The starting design was a nanobody set against limonene-1,2-epoxide hydrolase from Mycobacteriaceae, with CDR2 lying between two helical stretches of the enzyme. Nothing was measured: all structures and effects on binding were predicted by a model.

Target sequence: MPGKASAESVVRGFMAAWPRWQVDELAGFFGDRAAWVDGHNQPSIGIDAIKARLATIGRLLPGPTVEVKNLLASGSTVMVERIDVIRLKGETFNVEVTGVFDVDGGGRIVRWRDYYDSRALEESIIALLSTA

Starting nanobody, numbered sequentially along the chain: EVQLVESGGRLVRTGGSLRLSCAASGLTFDDYTMSWFRQAPGKEREVVADILGIFGFTWHADFVKGRFTISRDNAKNTVYLQMNSLKPEDTAVYYCARRPFRDFNNVDHWGQGTQVTVSS

Predicted complex (target, then binder):
């Protein structure tokens, strides 16, 4: 089967699509049985769960962008050190994230795991949401 | 249509442990903040813990920090409160609640409550 692109180019393409945040476009990067683990959250397993989470992000956090700091690829695995820029109630939050992506032979993301320190972000978001 | 049903409240000894459950229907957790509140006799209802929608971040009030843990299971549509090292001061009716994600000041649905009694 012809592959779409290298694992690195798939992941770069996925993140380049973030400013548009079109759910069907983003979902097209994933295999049907893909797993997305966002920090300590319960995994989103399968394309329907992934679409649902992407849609929720688009509704609650419109306009997320990403700044790639470092990207390393080895075979089918891509590691990305990045800053996710999110907006909520008029405030901007920079989240330092390291993610690991596994890409199958067809050029689809089959696993995406994000790691980040959420303590300061958690406190800030809770404080913001608690104001009238 | 939205229903929150708490369970697990009972009489326990000081120092004991208990897990409360809140079965939810008619909602998706990622869109909301789910909370546990409690109300002791003669007191105002007070927030015990939150678990924040899409982020999944948790917050615990200082008076339970280190002893209580909120969690959720999206597949079972259930929120939990694990309560350890229980004290008589924890005696209260515990309520599961749903808050709009962007408006923490409002609860839009309450459960019926479950009684926790901690004996000395």

In CDR2, Ile54 rested on the target helix running from Arg53 to Leu60, while Leu52, Phe57 and Trp59 met the helix bearing Glu122 and Ile126. Phe55 and CDR3's Phe101 bridged the two sides. In CDR1, Asp30 and Asp31 formed salt bridges with target Arg53 and Arg59.

## Candidate 1: Arg102Asp + Phe104His

In CDR3, Arg102 had hydrogen-bonded to the backbone of target Leu60, and Phe104 had lain against target Leu129 and Ser130. The pair was predicted to strengthen binding greatly, and this became the template, the design carried forward. Asp102 made a backbone hydrogen bond to target Lys89, and His104 another to Leu129. Placing an acid near that lysine may have helped, though neither change was tried alone.

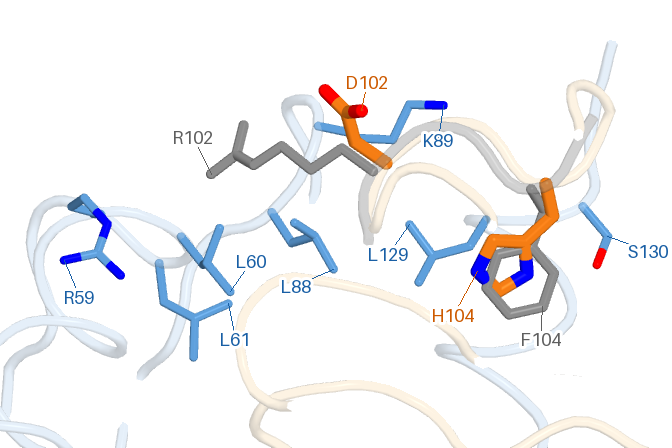
Arg102Asp + Phe104His, with old side chains gray, new ones orange, and target residues including Lys89 and Leu129 blue. Here and below, any dashes link polar atoms that lie close in one sampled model; the description keeps to bonds found in a majority of the models.

## Candidate 2: Asp30Gln + Phe57Tyr

Asp30 now only grazed the target, whereas Phe57 covered target Ser118, Leu121, Glu122 and Ile125. This candidate was a poorer predicted binder. Gln30 hydrogen-bonded to target Arg53, but Tyr57 lost Ser118. Perhaps the hydroxyl suited this largely nonpolar patch badly, or the lost charge mattered.

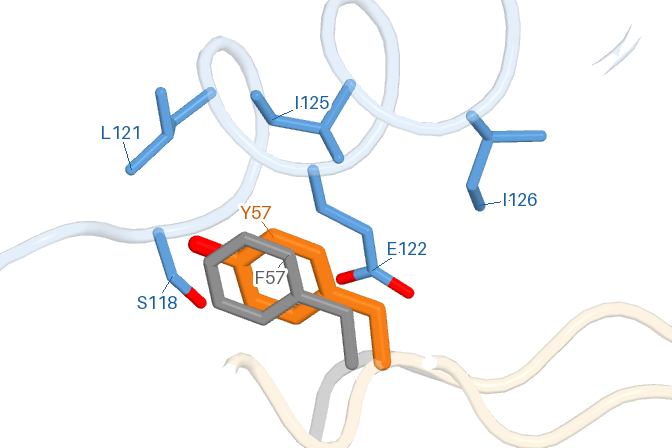
Phe57Tyr beside target Ser118, Leu121, Glu122 and Ile125.

## Candidate 3: Ile54Trp + Phe57Tyr + Asn105Glu

Ile54 had nestled among target Arg53, Thr56, Ile57 and Leu60, Phe57 lay on the opposite helix, and Asn105 touched target Ala132. The predicted effect was strongly negative. No reliable pose emerged, so crowding by the bulky tryptophan was only a guess.

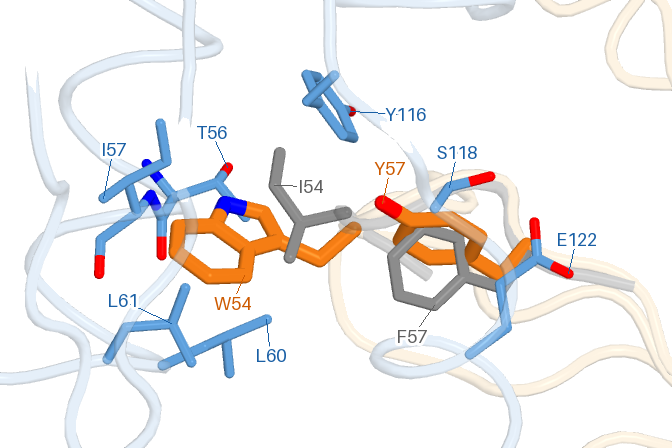
Ile54Trp + Phe57Tyr overlaid on the template's pose, near target Ile57, Leu60 and Glu122.

## Candidate 4: Leu52Phe + Ile54Asp + Asp103Met

Leu52 had leaned on target Ile126 and Ile54 on the Leu60 helix, while Asp103 brushed target Leu129. The combination was computed to be highly unfavorable, and its placement was uncertain. A charge at the greasy site of position 54 was a plausible cause, since burying a carboxylate strips away its water.

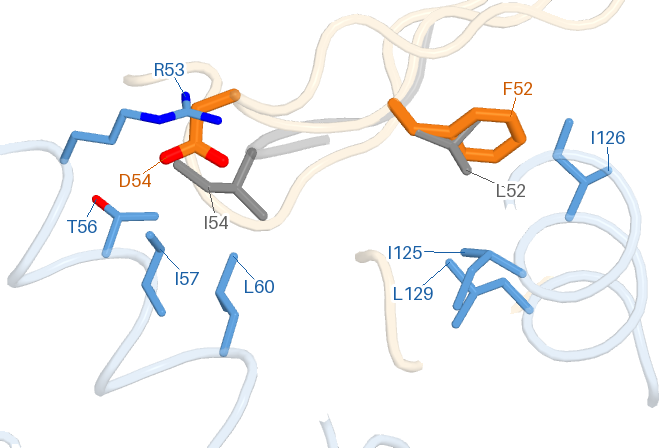
Leu52Phe + Ile54Asp overlaid on the template's pose, near target Ile57, Leu60 and Ile126.

## Candidate 5: Leu52Phe + Asp103Ser

Here Leu52, on target Ile126, and Asp103, at the edge of target Leu129, changed without Ile54. Predicted binding was essentially unchanged, and the template stayed. Phe52 additionally reached Leu129, but His104 lost its backbone bond there. The ring seemed tolerable, which cast more suspicion on Asp54 in the previous candidate.

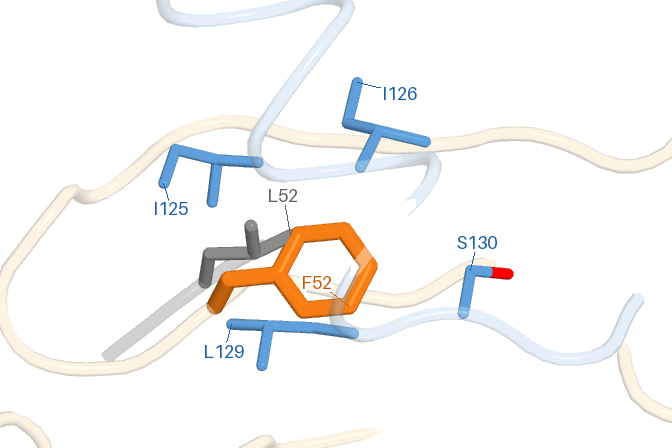
Leu52Phe beside target Ile126 and Leu129.

## Candidate 6: Gly53Pro

Gly53, in CDR2, had made no lasting contact with the target. With proline, the nanobody was predicted to bind more tightly, and it became the template. Pro53 met target Leu60, while Ile54 shifted from target Arg53 and Ile57 toward Leu61. Proline probably stiffened the loop while adding a little nonpolar surface.

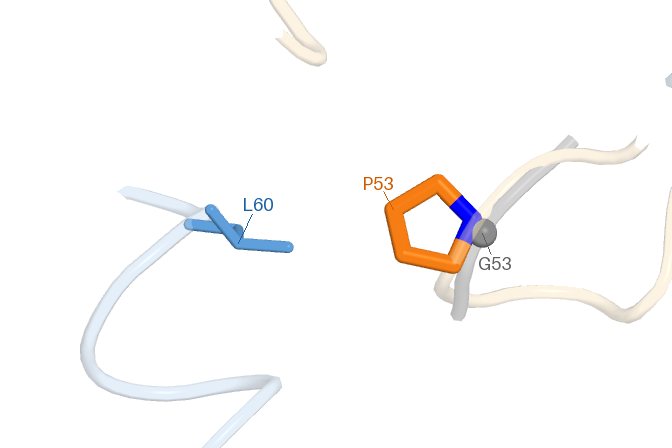
Gly53Pro beside target Leu60.

## Candidate 7: Ile54Val + His104Lys + Asn105Asp

Ile54 had been touching target Thr56, Leu60 and Leu61. His104 lay on target Leu129 and Ser130, and Asn105 bonded to the backbone of target Thr131. The predicted effect was positive, and all three changes entered the template.

Val54 kept Leu60 and recovered the backbone bond to target Arg53. Lys104 stayed against the same neighbors without histidine's backbone bond, and Asp105 had no stable partner. Elsewhere, binder Asp50 gained hydrogen bonds to Ser130 and Thr131, and framework Val47 reached Thr131. The benefit may have come from this resettling against the target's tail.

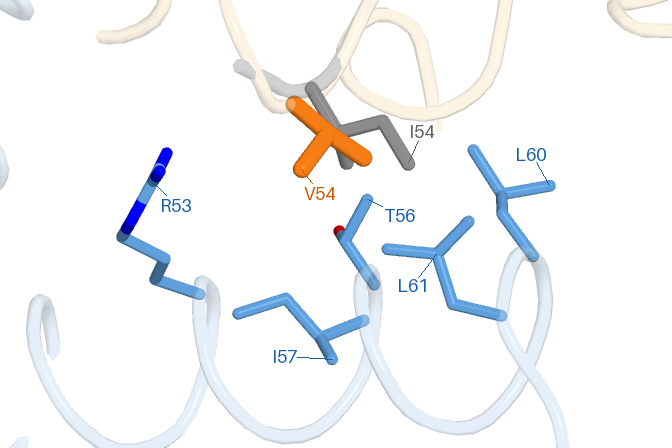
Ile54Val among target Arg53, Thr56, Leu60 and Leu61.

## Candidate 8: Pro53Ile + Trp59Val

Pro53 had rested on target Leu60, and Trp59 on target Ile126 and Ala132. Replacing them was predicted to weaken binding sharply. Val59 kept both partners, but Ile53 left Leu60 and binder Leu52 lost Ile126. An altered loop shape or the loss of tryptophan's broad face could have been responsible.

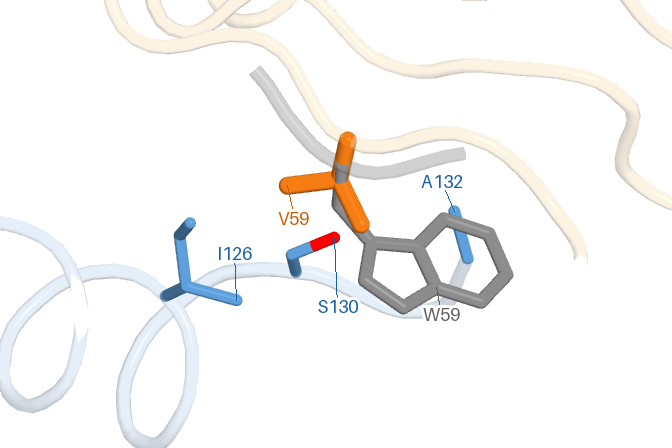
Trp59Val beside target Ile126, Ser130 and Ala132.

## Candidate 9: Val54Leu + Phe55Tyr + Arg99Leu

Val54 had contacted target Arg53 and Leu60, Phe55 sat against target Leu61 and Leu121, and Arg99 hydrogen-bonded to target Thr131. The result was a much poorer predicted binder with no dependable pose. Different branching, a buried hydroxyl and a lost hydrogen bond were all possible causes.

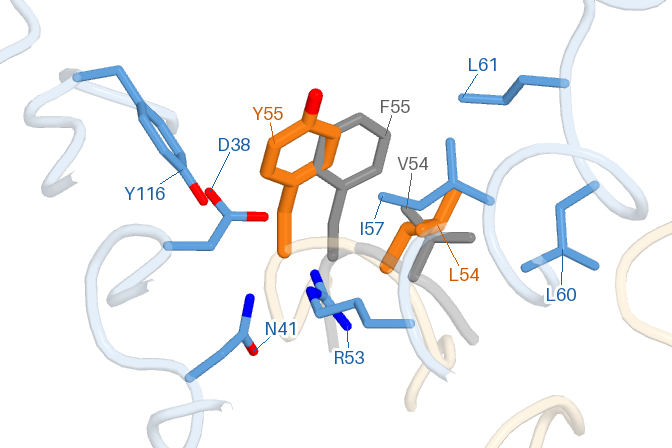
Val54Leu + Phe55Tyr near target Asn41, Ile57, Leu60 and Leu61.

## Candidate 10: Thr33Val + Lys104Pro + Asn106Ser

Of these residues, only Lys104 had steadily touched the target, at Leu129 and Ser130. The candidate was predicted to bind far more weakly. Pro104 retained only Leu129, and binder Val47 and Asp50 lost contacts with the target's tail. Proline may have distorted CDR3, although indirect effects of the other changes remained possible.

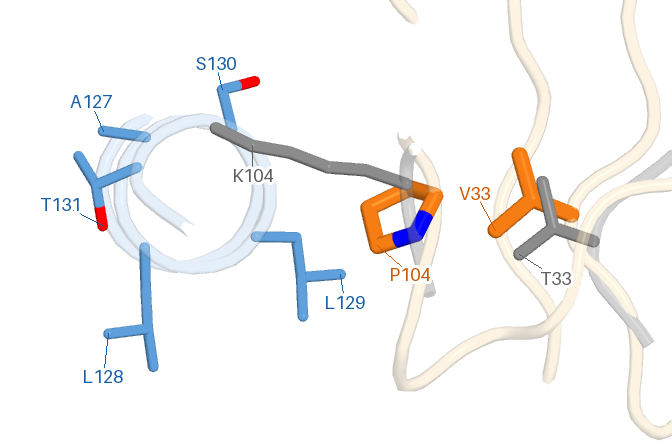
Thr33Val + Lys104Pro with the target stretch from Ala127 to Thr131.

## Candidate 11: Asp30Asn + Val54Asn

Asp30 had skimmed target Thr56, while Val54 pressed on target Leu60. These changes were computed to be very unfavorable, leaving no trustworthy pose. The likelier culprit was Asn54, a polar amide facing a hydrophobic surface.

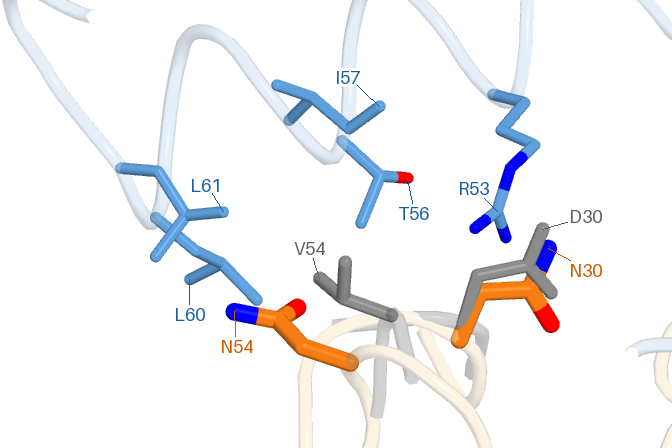
Asp30Asn + Val54Asn overlaid on the template's pose, near target Arg53, Thr56 and Leu60.

## Candidate 12: Pro53Lys

The proline against target Leu60 was now replaced on its own. Lysine was predicted to weaken binding severely. The complex could not be placed reliably, but the outcome suggested that this turn preferred proline's compact, constrained shape to a long, charged chain.

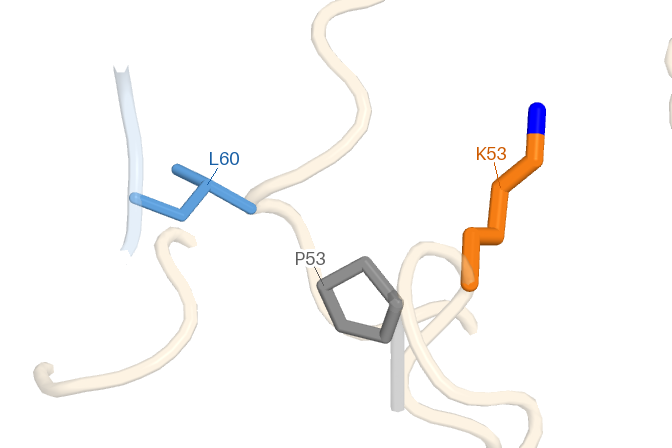
Pro53Lys overlaid on the template's pose, beside target Leu60.

## Candidate 13: Gly56Asn + Phe57Asn + Asp102Gln

Gly56 had lightly touched target Asn41, Phe57 spanned the target helix from Ser118 to Ile126, and Asp102 bonded to target Lys89. The predicted effect was negative. Asn57 and Gln102 added hydrogen bonds to the backbones of target Glu122 and Leu60, but Asn57 retained only Glu122 as a neighbor. The new bonds apparently could not repay the lost aromatic packing.

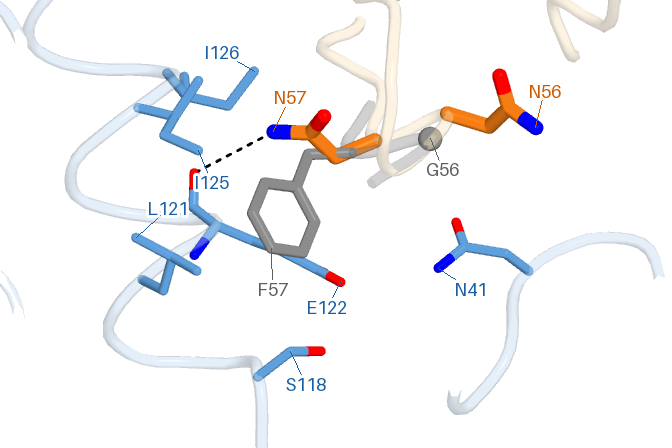
Gly56Asn + Phe57Asn near target Asn41, Leu121, Glu122 and Ile125.

## Candidate 14: Leu52Ile + Val54Tyr + Phe101Val

Leu52 had met target Ile126 and Leu129, Val54 target Leu60, and Phe101 a cluster of target leucines at 60, 61, 88 and 129. This candidate was predicted to bind much more weakly, and its pose was unresolved. Tyrosine might have overfilled one site while valine underfilled another.

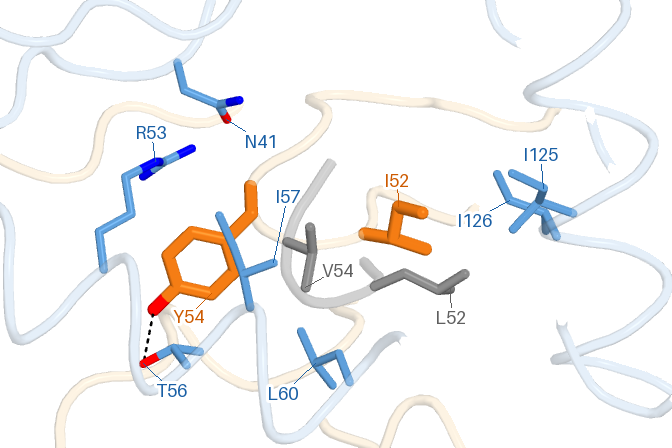
Leu52Ile + Val54Tyr near target Ile57, Leu60 and Ile126.

## Candidate 15: Leu52Pro

Leu52, lying across target Ile126 and Leu129, was the only residue changed. Proline here was computed to be strongly unfavorable. It held neither contact, and binder Val47 and Asp50 each lost an interaction with target Thr131. It probably lacked the reach of leucine or phenylalanine, and may also have bent the backbone.

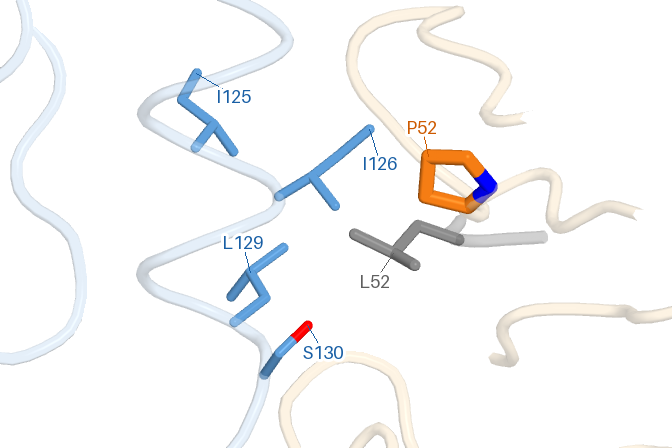
Leu52Pro beside target Ile126 and Leu129.

## Candidate 16: Asp50Glu

Asp50 had hydrogen-bonded to target Ser130 and Thr131. The predicted effect was roughly neutral, so aspartate stayed. Glu50 preserved those bonds and lay against Thr131, which binder Val47 no longer touched. Either acid seemed able to serve.

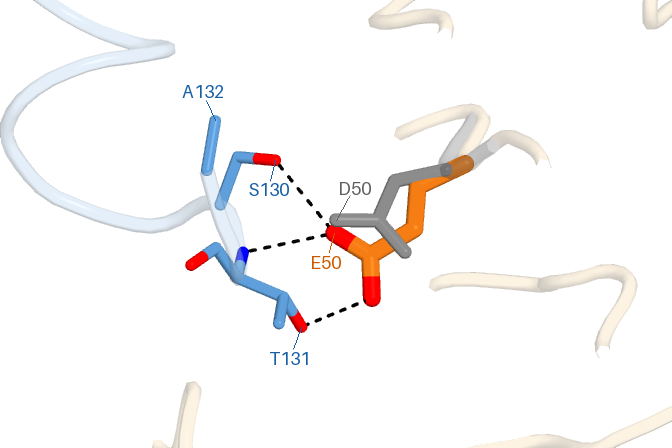
Asp50Glu beside target Ser130, Thr131 and Ala132.

## The resulting design

Candidate 7 was the best overall, a far better predicted binder than the start, with a moderately confident interface. It carried Gly53Pro + Ile54Val + Arg102Asp + Phe104Lys + Asn105Asp.

Final sequence: EVQLVESGGRLVRTGGSLRLSCAASGLTFDDYTMSWFRQAPGKEREVVADILPVFGFTWHADFVKGRFTISRDNAKNTVYLQMNSLKPEDTAVYYCARRPFDDKDNVDHWGQGTQVTVSS

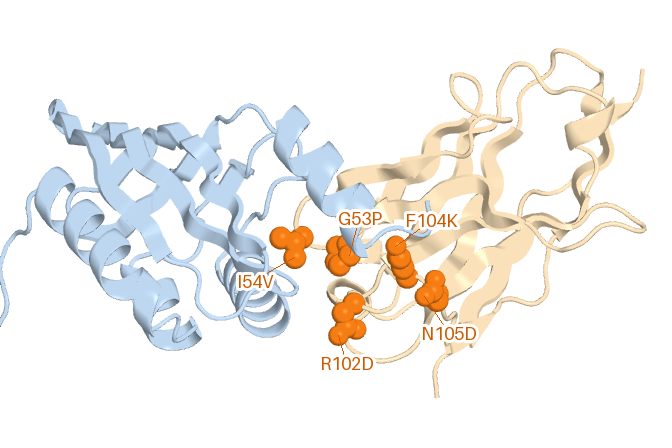
The final complex, with the target pale blue, the binder pale orange, and side chains differing from the start as orange spheres.

The predictions favored a hydrophobic center on the binder: leucine or a similarly substantial nonpolar residue at 52, phenylalanines at 55, 57 and 101, and tryptophan at 59. Proline was preferred at 53, and a compact, beta-branched valine or isoleucine at 54. Around that center, they favored an acid at 50 and Arg99 facing the target's tail, Asp102 near target Lys89, and lysine or histidine at 104.

They argued against proline at 52 and lysine at 53, each tried alone. Less certainly, because the changes came in groups, they disfavored polar or bulky residues at 54, tyrosine or asparagine at 57, valine in place of the aromatics at 59 and 101, and proline at 104.